Q: The target is an NlpC/P60 domain-containing protein from Rhodobacterales: MSGPVMDTAAQERARIALPVVDVLRRPDGPRDRQFLYGAPVLILSSQDGWAQIRAEKDGYTGYVPVAALTAPLEATHWVSAPATHAYAQGDFKSADQCSLSFGSLLRVSETSGRFAATELGHVPATHLMPIGSLMQDPVTVAEGFLGTPYLWGGDSRFGIDCSGLVQAALMACGIACPGDSGPQERDLGRALPEGSTYMRGDLLFWKGHVALVRDGESIIHANAHDMAVAIEPLQAAITRIAEQGDGPVTAHKRLS

The starting nanobody is: QVQLQESGGGLVQAGGSLRLSCTTSGFTFSINALSWFRQAPGEEREFVGAIVIRLDKTYYADSVKGRFTISRDNAKNTFYLQMNSLKTEDTAVYYCAASTLRFSGSSGYRYWGQGTQVTVSS

In silico complex, binder last:
């Protein structure tokens, strides 16, 4: 006897229709994460105006309103600037129609002068990279977020949390990365012995927190102390977090 | 200016039918989704049904599934809620709402009509 056949109608393809959408733990529940415009998702189920979805990029699941979904579209470019706008015309004085965060996915139909035409309007061409083009250094990506407000569950230039910053930085460089700090600690890279030299691109973990090592003396992280993405001296951060009662560094990870 | 205008509300006996209309105007780009919500006095607003146009899919609340049907007339920029087998608990102010890609706030619905009263008597 063959096993049960998977119901393909329950796993329909869609993409995120909003610049930033909250992804909830349950219908009308707390925010766990956010997804960005154009992100491909699978619709797993729907009830009472809510869809349970799974992101194709990392398998993360949660609930969004059905109105936050639109038809699949083969993206050609991604927003590589920290943020951008879609304009009504290929002219910076024309009406801005929406704001988009780093990591949003778009289809460019043509480029004319300094603007790329997309399904949302005209986006400055220098704010986009082709799909398949990667940034080289996660720390440099993270530095583009300096001053971004801290937001619990945030994944955008308009508000981001500690694990969201790490995911944005790593995935822009082609490194698969889970959305939350716990799975990041468990799954990313290799653990280093206590006392190992800190190198640019390393990850430091605490219970419920993560930072990127910027160099041997500093970190960059989205943190609730600064309520923003900030650079902090590495030893000062370790001391402060311990004094606040959040415990010691739980892991030092290296991605290569 | 973007507007949504509901019509077709009224008084109907339980077991009866009513058809609500929502006429859309002023949209300079495509609507992604059109939805019906309802709110009874003293209660929170409740999802009734939606069409996500680009997916060509309709969604209904469990409480109305099988009784209510959403349809559209693109030529008239109108979307409908056919309500059959009405019950007294269907009594509410009914609102249409729209989602678009141009401006899409955090909840997905930026544009709302003023509402139309539906009263189902026993």
């Amino acid at each position: 006897m063959s096993g049960p056949v998977m119901d393909t109608a329950a796993q329909e393809r869609a993409r995120i229709a909003l610049p930033v959408v909250d992804v909830l733990r349950r219908p009308d529940g707390p925010r766990d994460r956010q997804f960005l415009y154009g992100a491909p998702v699978l619709i797993l189920s729907s009830q009472d105006g809510w869809a349970q979805i799974r992101a194709e990029k990392d398998g993360y699941t949660g609930y969004v309103p059905v109105a936050a979904l639109t038809a699949p579209l083969e993206a050609t470019h991604w927003v590589s600037a920290p943020a951008t706008h879609a304009y009504a015309q290929g002219d910076f004085k024309s009406a801005d129609q929406c704001s988009l965060s780093f990591g949003s996915l778009l289809r460019v139909s043509e480029t004319s002068g300094r603007f790329a035409a997309t399904e949302l309007g005209h986006v400055p061409a220098t704010h986009l990279m082709p799909i398949g083009s990667l940034m080289q250094d996660p720390v440099t990506v993270a530095e583009g977020f300096l001053g971004t407000p801290y937001l619990w569950g945030g994944d955008s230039r308009f508000g981001i949390d500690c694990s969201g910053l790490v995911q944005a930085a790593l995935m822009a460089c082609g490194i698969a990365c889970p959305g939350d700090s716990g799975p990041q600690e468990r799954d990313l890279g290799r653990a280093l012995p206590e006392g190992s030299t800190y190198m640019r691109g390393d990850l430091l973990f605490w219970k419920g927190h993560v930072a990127l090592v910027r160099d041997g003396e500093s970190i960059i992280h989205a943190n609730a102390h600064d309520m923003a993405v900030a650079i902090e001296p590495l030893q000062a951060a370790i001391t402060r977090i311990a004094e606040q009662g959040d415990g010691p560094v739980t892991a030092h990870k290296r991605l290569s | 200016q973007v507007q949504l205008q509901e019509s077709g509300g009224g008084l109907v006996q339980a077991g009866g039918s009513l058809r609500l209309s929502c006429t859309t105007s002023g949209f300079t780009f495509s609507i992604n989704a059109l939805s019906w919500f309802r709110q009874a006095p003293g209660e929170e607003r409740e999802f009734v049904g939606a069409i996500v146009i680009r997916l060509d899919k309709t969604y209904y609340a469990d409480s109305v599934k099988g009784r209510f049907t959403i349809s559209r007339d693109n030529a008239k920029n109108t979307f409908y809620l056919q309500m059959n087998s009405l019950k007294t608990e269907d009594t509410a102010v009914y609102y249409c709402a729209a989602s678009t890609l141009r401006f899409s706030g955090s909840s997905g619905y930026r544009y709302w009509g003023q509402g139309t009263q539906v009263t189902v008597s026993s």

A: All structures and binding outcomes here are computed predictions, not measurements.

Q: The first design changes binder Arg54 to Ile, Lys57 to His and Tyr59 to Met, numbering sequentially along the chain. Should it be considered a downgrade?

A: Yes, a large predicted downgrade, and the nanobody docks differently. All three mutations lie in CDR2. Position 57 trades a salt bridge with target Glu12 for a hydrogen bond to Thr70. Position 54 moves from target Ala71 to Gln97, Cys98 and Leu120, while 59 keeps target Val66 but exchanges Ser46 for Ala67. No single mutation can be blamed. The starting sequence remains the template, the design we build on.

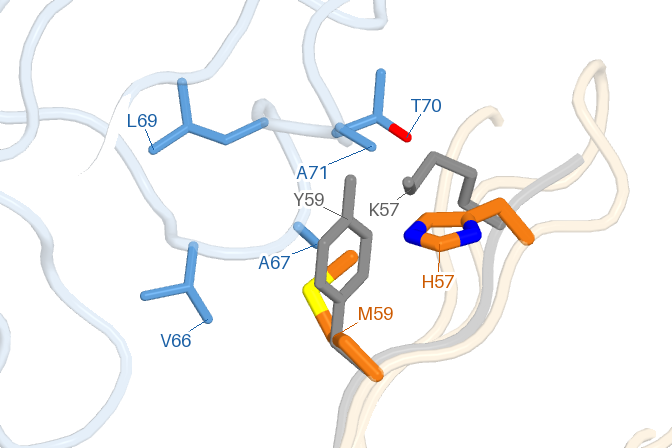
Binder Tyr59 to Met and Lys57 to His near target Val66 and Thr70, with the old binder overlaid on the new pose, old side chains gray, new ones orange and target residues blue. Here and below, any dashes link polar atoms that lie close in one sampled model; some don't hold up in repeat predictions, and the text doesn't count them.

Q: Would you expect Asn32 to Tyr, Tyr59 to Val and Leu101 to Ile to loosen the binder's hold?

A: Yes, the predicted hold loosens greatly. In the template, CDR1's Asn32 hydrogen-bonds to target Thr70 and the backbone of Ala67 and Leu69, and CDR3's Leu101 rests against target Ala17 and Leu120. Bulky tyrosine may be unable to reproduce those bonds, but the variant has no reliable placement to check.

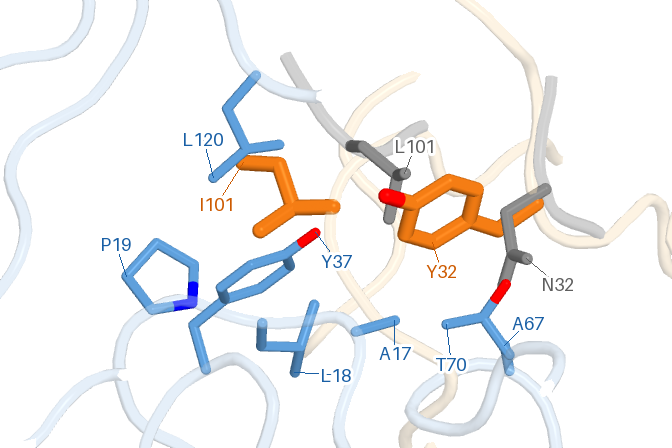
Binder Leu101 to Ile and Asn32 to Tyr, overlaid on the template's pose near target Ala17, Ala67, Thr70 and Leu120.

Q: Can I order Tyr59 to Arg alone without worrying about losing binding?

A: No, predicted binding drops sharply. The tyrosine lies against target Ser46 and Val66, and with arginine no convincing complex emerges. A flexible, charged chain is probably a poor substitute for a ring beside valine.

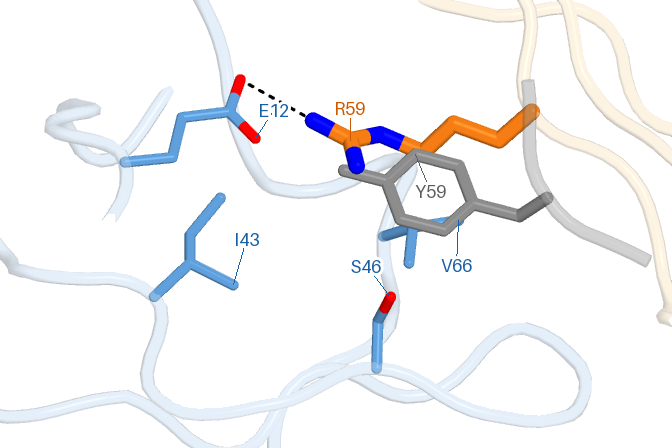
Binder Tyr59 to Arg, with target Glu12, Ile43, Ser46 and Val66.

Q: Which direction does affinity move with Ala50 to Gly?

A: Downward, in the prediction. This CDR2 alanine only grazes target Val66, and glycine makes no lasting contact. Binder Ser104 also loses its contact with target Leu18. The methyl group may help support the binding surface, though that is an inference.

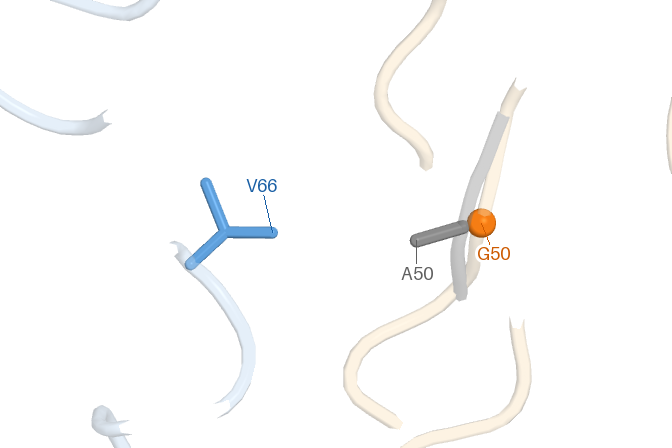
Binder Ala50 to Gly, with target Val66.

Q: Should Arg102 to Thr count as a downgrade from the template?

A: Yes, a severe one as modelled. This CDR3 arginine leans on target Gln97, which the shorter threonine may not reach. The variant's docking is uncertain, and that one contact hardly explains so large a loss.

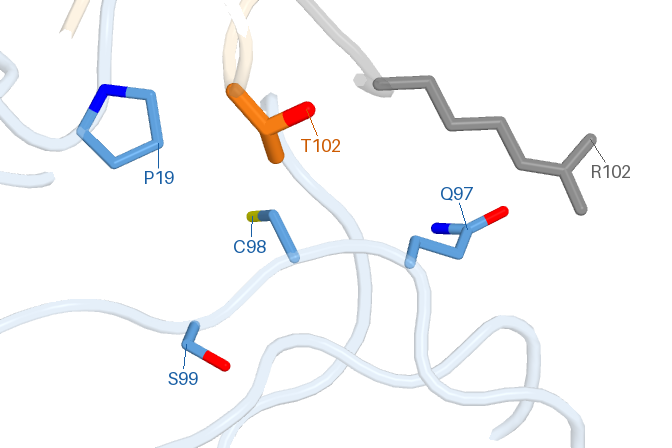
Binder Arg102 to Thr, overlaid on the template's pose near target Pro19, Gln97 and Cys98.

Q: Would Asn32 to His, Leu55 to Asn and Gly105 to Phe loosen the hold?

A: Yes, the computed hold is far looser, with no dependable binding arrangement. The mutations replace Asn32's hydrogen-bonding amide, make a CDR2 contact with target Thr70 polar, and add a ring where CDR3 just brushes target Leu18. Any of these could contribute.

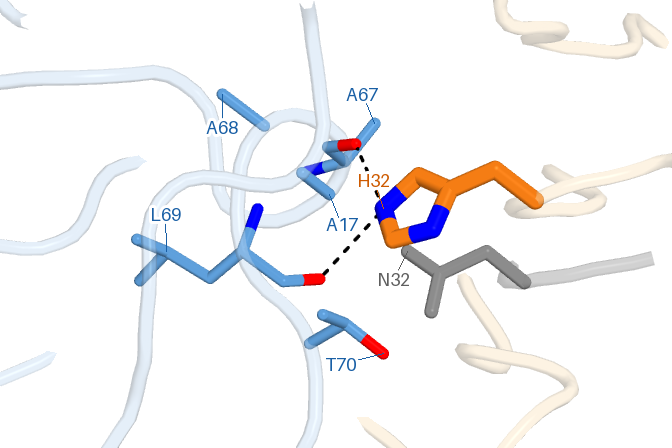
Binder Asn32 to His, with target Ala67, Leu69 and Thr70.

Q: Is Ala33 to Tyr safe to order without losing binding?

A: No, binding is expected to fall steeply. This small CDR1 residue sits directly against target Ala67, in a short helix. The variant cannot be placed reliably, plausibly because there is no room for a ring.

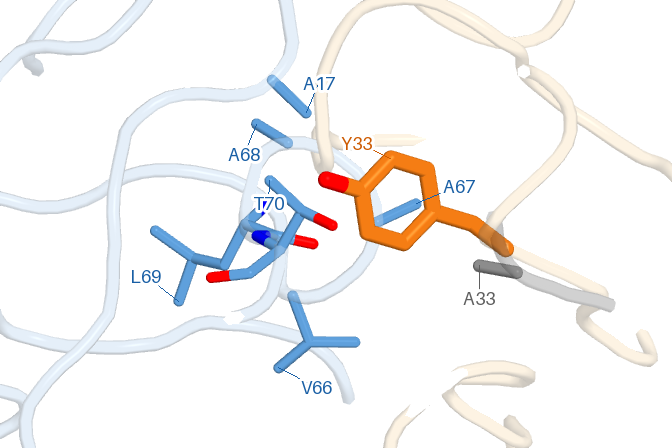
Binder Ala33 to Tyr, overlaid on the template's pose near target Val66, Ala67 and Thr70.

Q: Which way does affinity go with Gly108 to Leu?

A: Predicted affinity goes up, and this design becomes the template. The CDR3 glycine only skims target Leu18, whereas leucine packs against Leu18, Pro65, Ala67 and Ala68. Covering that nonpolar patch likely explains the gain. Binder Phe103 also picks up contact with target Pro19 and a backbone hydrogen bond with Gln97, while binder Ser104 leaves target Leu18.

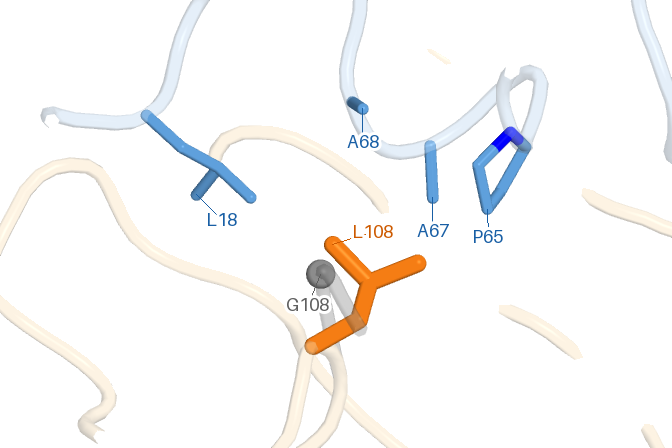
Binder Gly108 to Leu, with target Leu18, Pro65, Ala67 and Ala68.

Q: Is Phe103 to Tyr a downgrade from this new template?

A: No, the prediction is essentially a lateral move, so Phe103 stays. Tyrosine keeps this CDR3 position's backbone hydrogen bond with target Gln97 but gives up the packing against Pro19 and Cys98, suggesting that those ring contacts add little.

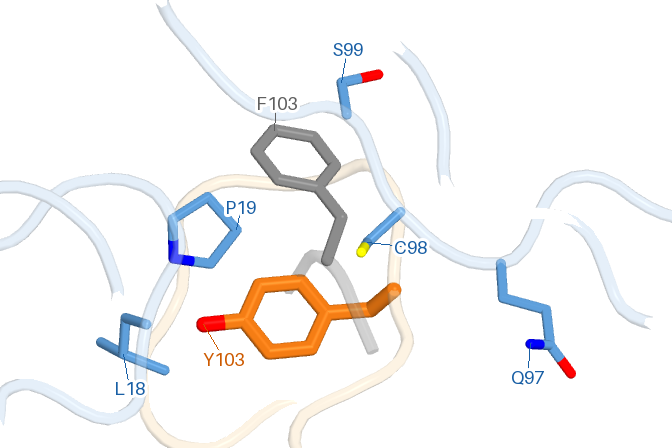
Binder Phe103 to Tyr, with target Pro19, Gln97 and Cys98.

Q: Would you expect Tyr59 to Met, by itself, to loosen the grip?

A: Yes, the modelled grip is much looser. Methionine still meets target Ser46 and Val66 and adds Gln47 and Gly49, while binder Lys57 stops packing against target Glu12. Touching more residues need not mean fitting better: the flat, rigid tyrosine may suit this surface in a way flexible chains do not.

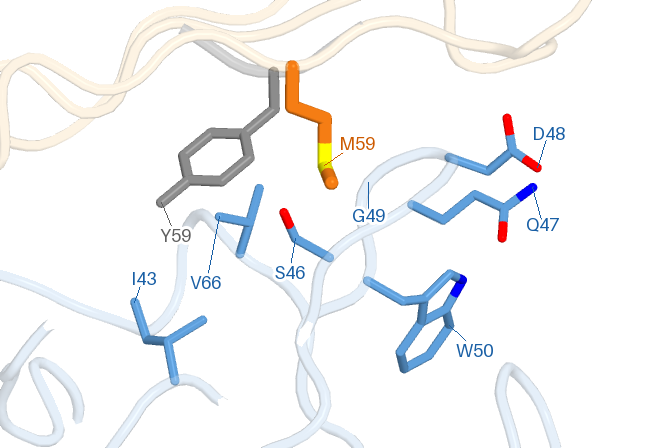
Binder Tyr59 to Met, with target Ser46, Gln47, Gly49 and Val66.

Q: Can I order Asn32 to Gly without risking binding?

A: No, binding is predicted to drop. Glycine has no side chain to make the hydrogen bonds to target Ala67, Leu69 and Thr70. Binder Phe103 also loses its Pro19 contact and Gln97 bond on the target. Binder Leu101 gains target Leu18 and Tyr37, apparently without compensating.

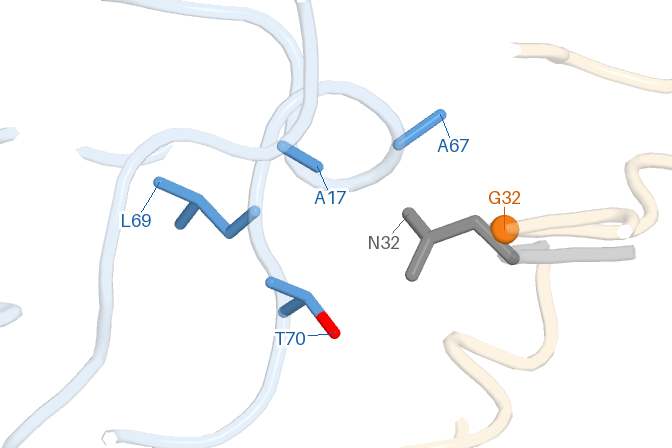
Binder Asn32 to Gly, with target Ala67, Leu69 and Thr70.

Q: Where does affinity move with Lys57 to Arg, Leu101 to Ser and Gly105 to Ser?

A: Upward, as computed, and all three join Leu108 in the template. Arg57 preserves the salt bridge with target Glu12. Ser101 replaces packing against target Ala17 with a hydrogen bond to its backbone. Where glycine had no stable contact, Ser105 pairs backbone to backbone with target Val20, touches Val21 and bonds to the backbone of Asp22.

Binder Ser104 now bonds to and rests on target Val20 too. In exchange, binder Phe103 lets go of target Pro19 and Gln97, and binder Asp62 no longer packs against target Gln47. Small hydroxyl side chains seem to suit this stretch of accessible backbone, but no mutation can be credited separately.

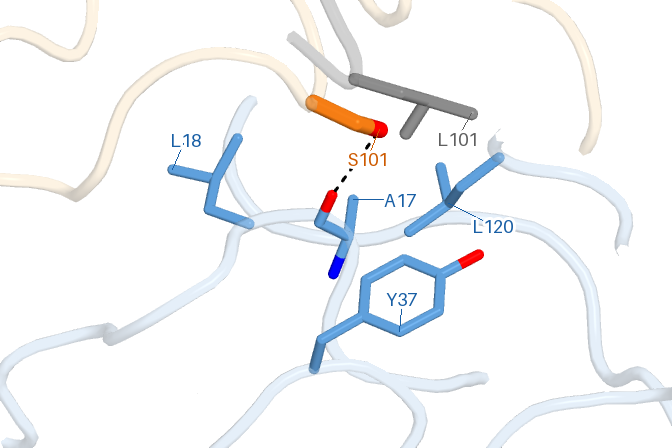
Binder Leu101 to Ser, with target Ala17, Leu18, Tyr37 and Leu120.

Q: Should we consider Tyr59 to Phe, Ser101 to Gly and Arg102 to Asn a downgrade?

A: Yes, a major predicted downgrade, with no trustworthy docking. Tyr59 loses its hydroxyl, and Ser101 loses the side chain that bonds to target Ala17. Asparagine may also be too short to keep Arg102's hydrogen bonds, which in this template reach the backbone of target Asp96 and Gln97. These effects cannot be separated.

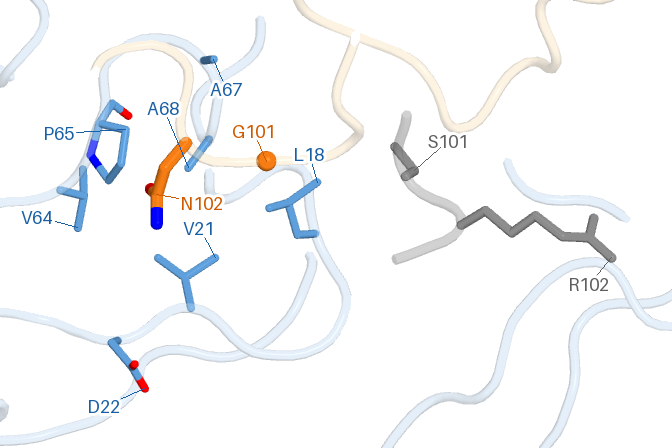
Binder Arg102 to Asn and Ser101 to Gly, overlaid on the template's pose, with target Leu18, Val21, Asp22 and Pro65.

Q: Do you expect Ser99 to Gly, Ser101 to Asn and Tyr109 to Lys to loosen the binder's hold?

A: Yes, the predicted hold weakens greatly, and the nanobody shifts. CDR3 loses both Ser99's hydrogen bond and Tyr109's packing at target Ala67. Asn101 keeps the bond to target Ala17 and adds contact with Leu18, but binder Ser104 and Ser105 release target Val20. Losing the Ala67 anchors may unsettle the whole loop.

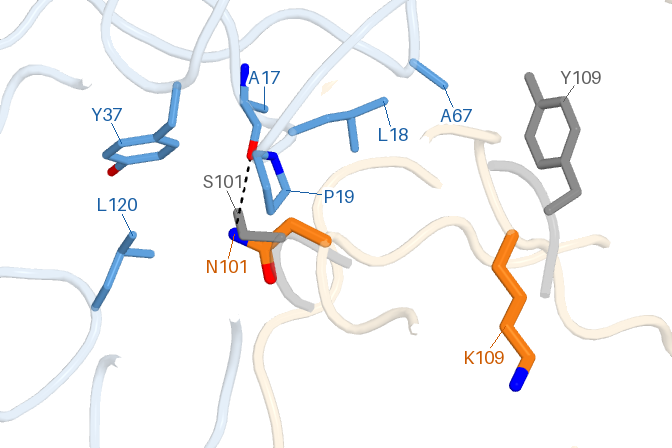
Binder Ser101 to Asn and Tyr109 to Lys, with target Ala17, Leu18 and Ala67.

Q: Could I order Phe29 to Tyr, Arg54 to Ile and Arg102 to Gln and count on keeping binding?

A: No, expected binding falls a long way, and the variant's position is unresolved. Replacing Arg54 removes a positive charge near target Arg15, which might help in principle. However, the design also alters CDR1's Phe29, which lies against target Gln97 and Leu120, and again replaces Arg102. The individual effects are unknown.

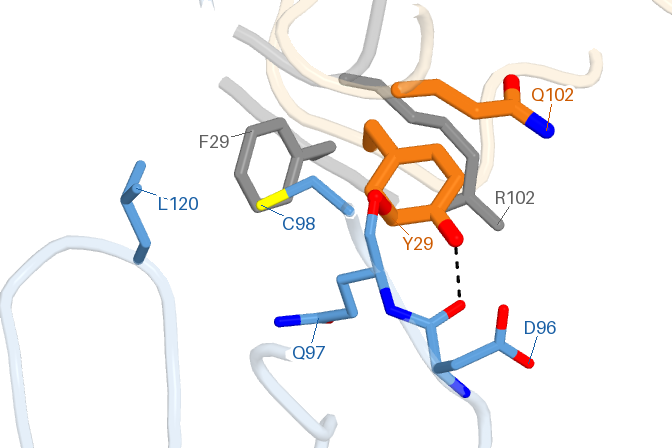
Binder Arg102 to Gln and Phe29 to Tyr, with target Asp96, Gln97, Cys98 and Leu120.

Q: Which design is best overall?

A: The one carrying Lys57 to Arg, Leu101 to Ser, Gly105 to Ser and Gly108 to Leu. Its interface is confidently modelled, and it is predicted to bind far better than the start: QVQLQESGGGLVQAGGSLRLSCTTSGFTFSINALSWFRQAPGEEREFVGAIVIRLDRTYYADSVKGRFTISRDNAKNTFYLQMNSLKTEDTAVYYCAASTSRFSSSSLYRYWGQGTQVTVSS

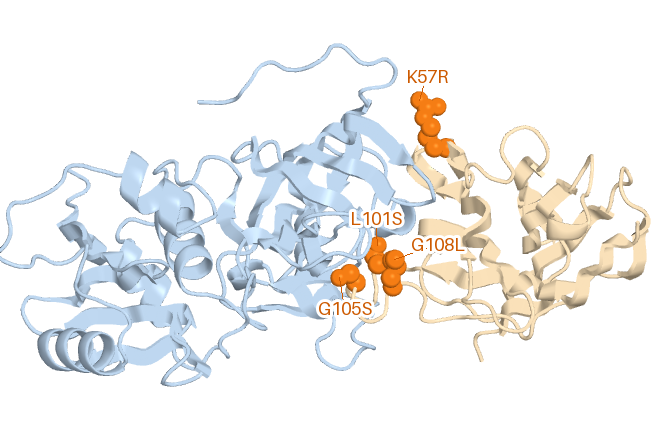
The whole final complex, with the target pale blue, the binder pale orange and side chains that differ from the start as orange spheres.

Q: What does this target want from a binder?

A: The predictions favor a close fit around the target helix at Val66 and Ala67. On the binder, that means a small Ala33, a hydrogen-bonding Asn32, tyrosine at 59 and a nonpolar Leu108, with Val52, Ser99 and Tyr109 also in contact.

Around that core, they favor binder serines at 101 and 105 bonding to the target backbone between Ala17 and Asp22, together with a positive Arg57 facing target Glu12, though these are supported only as a set. They also favor keeping the long Arg102 beside target Gln97, since every design replacing it fares much worse.

Binder position 103 tolerates either phenylalanine or tyrosine. The predictions argue against bulk at 33, glycine at 32 or 50, and flexible substitutes for Tyr59.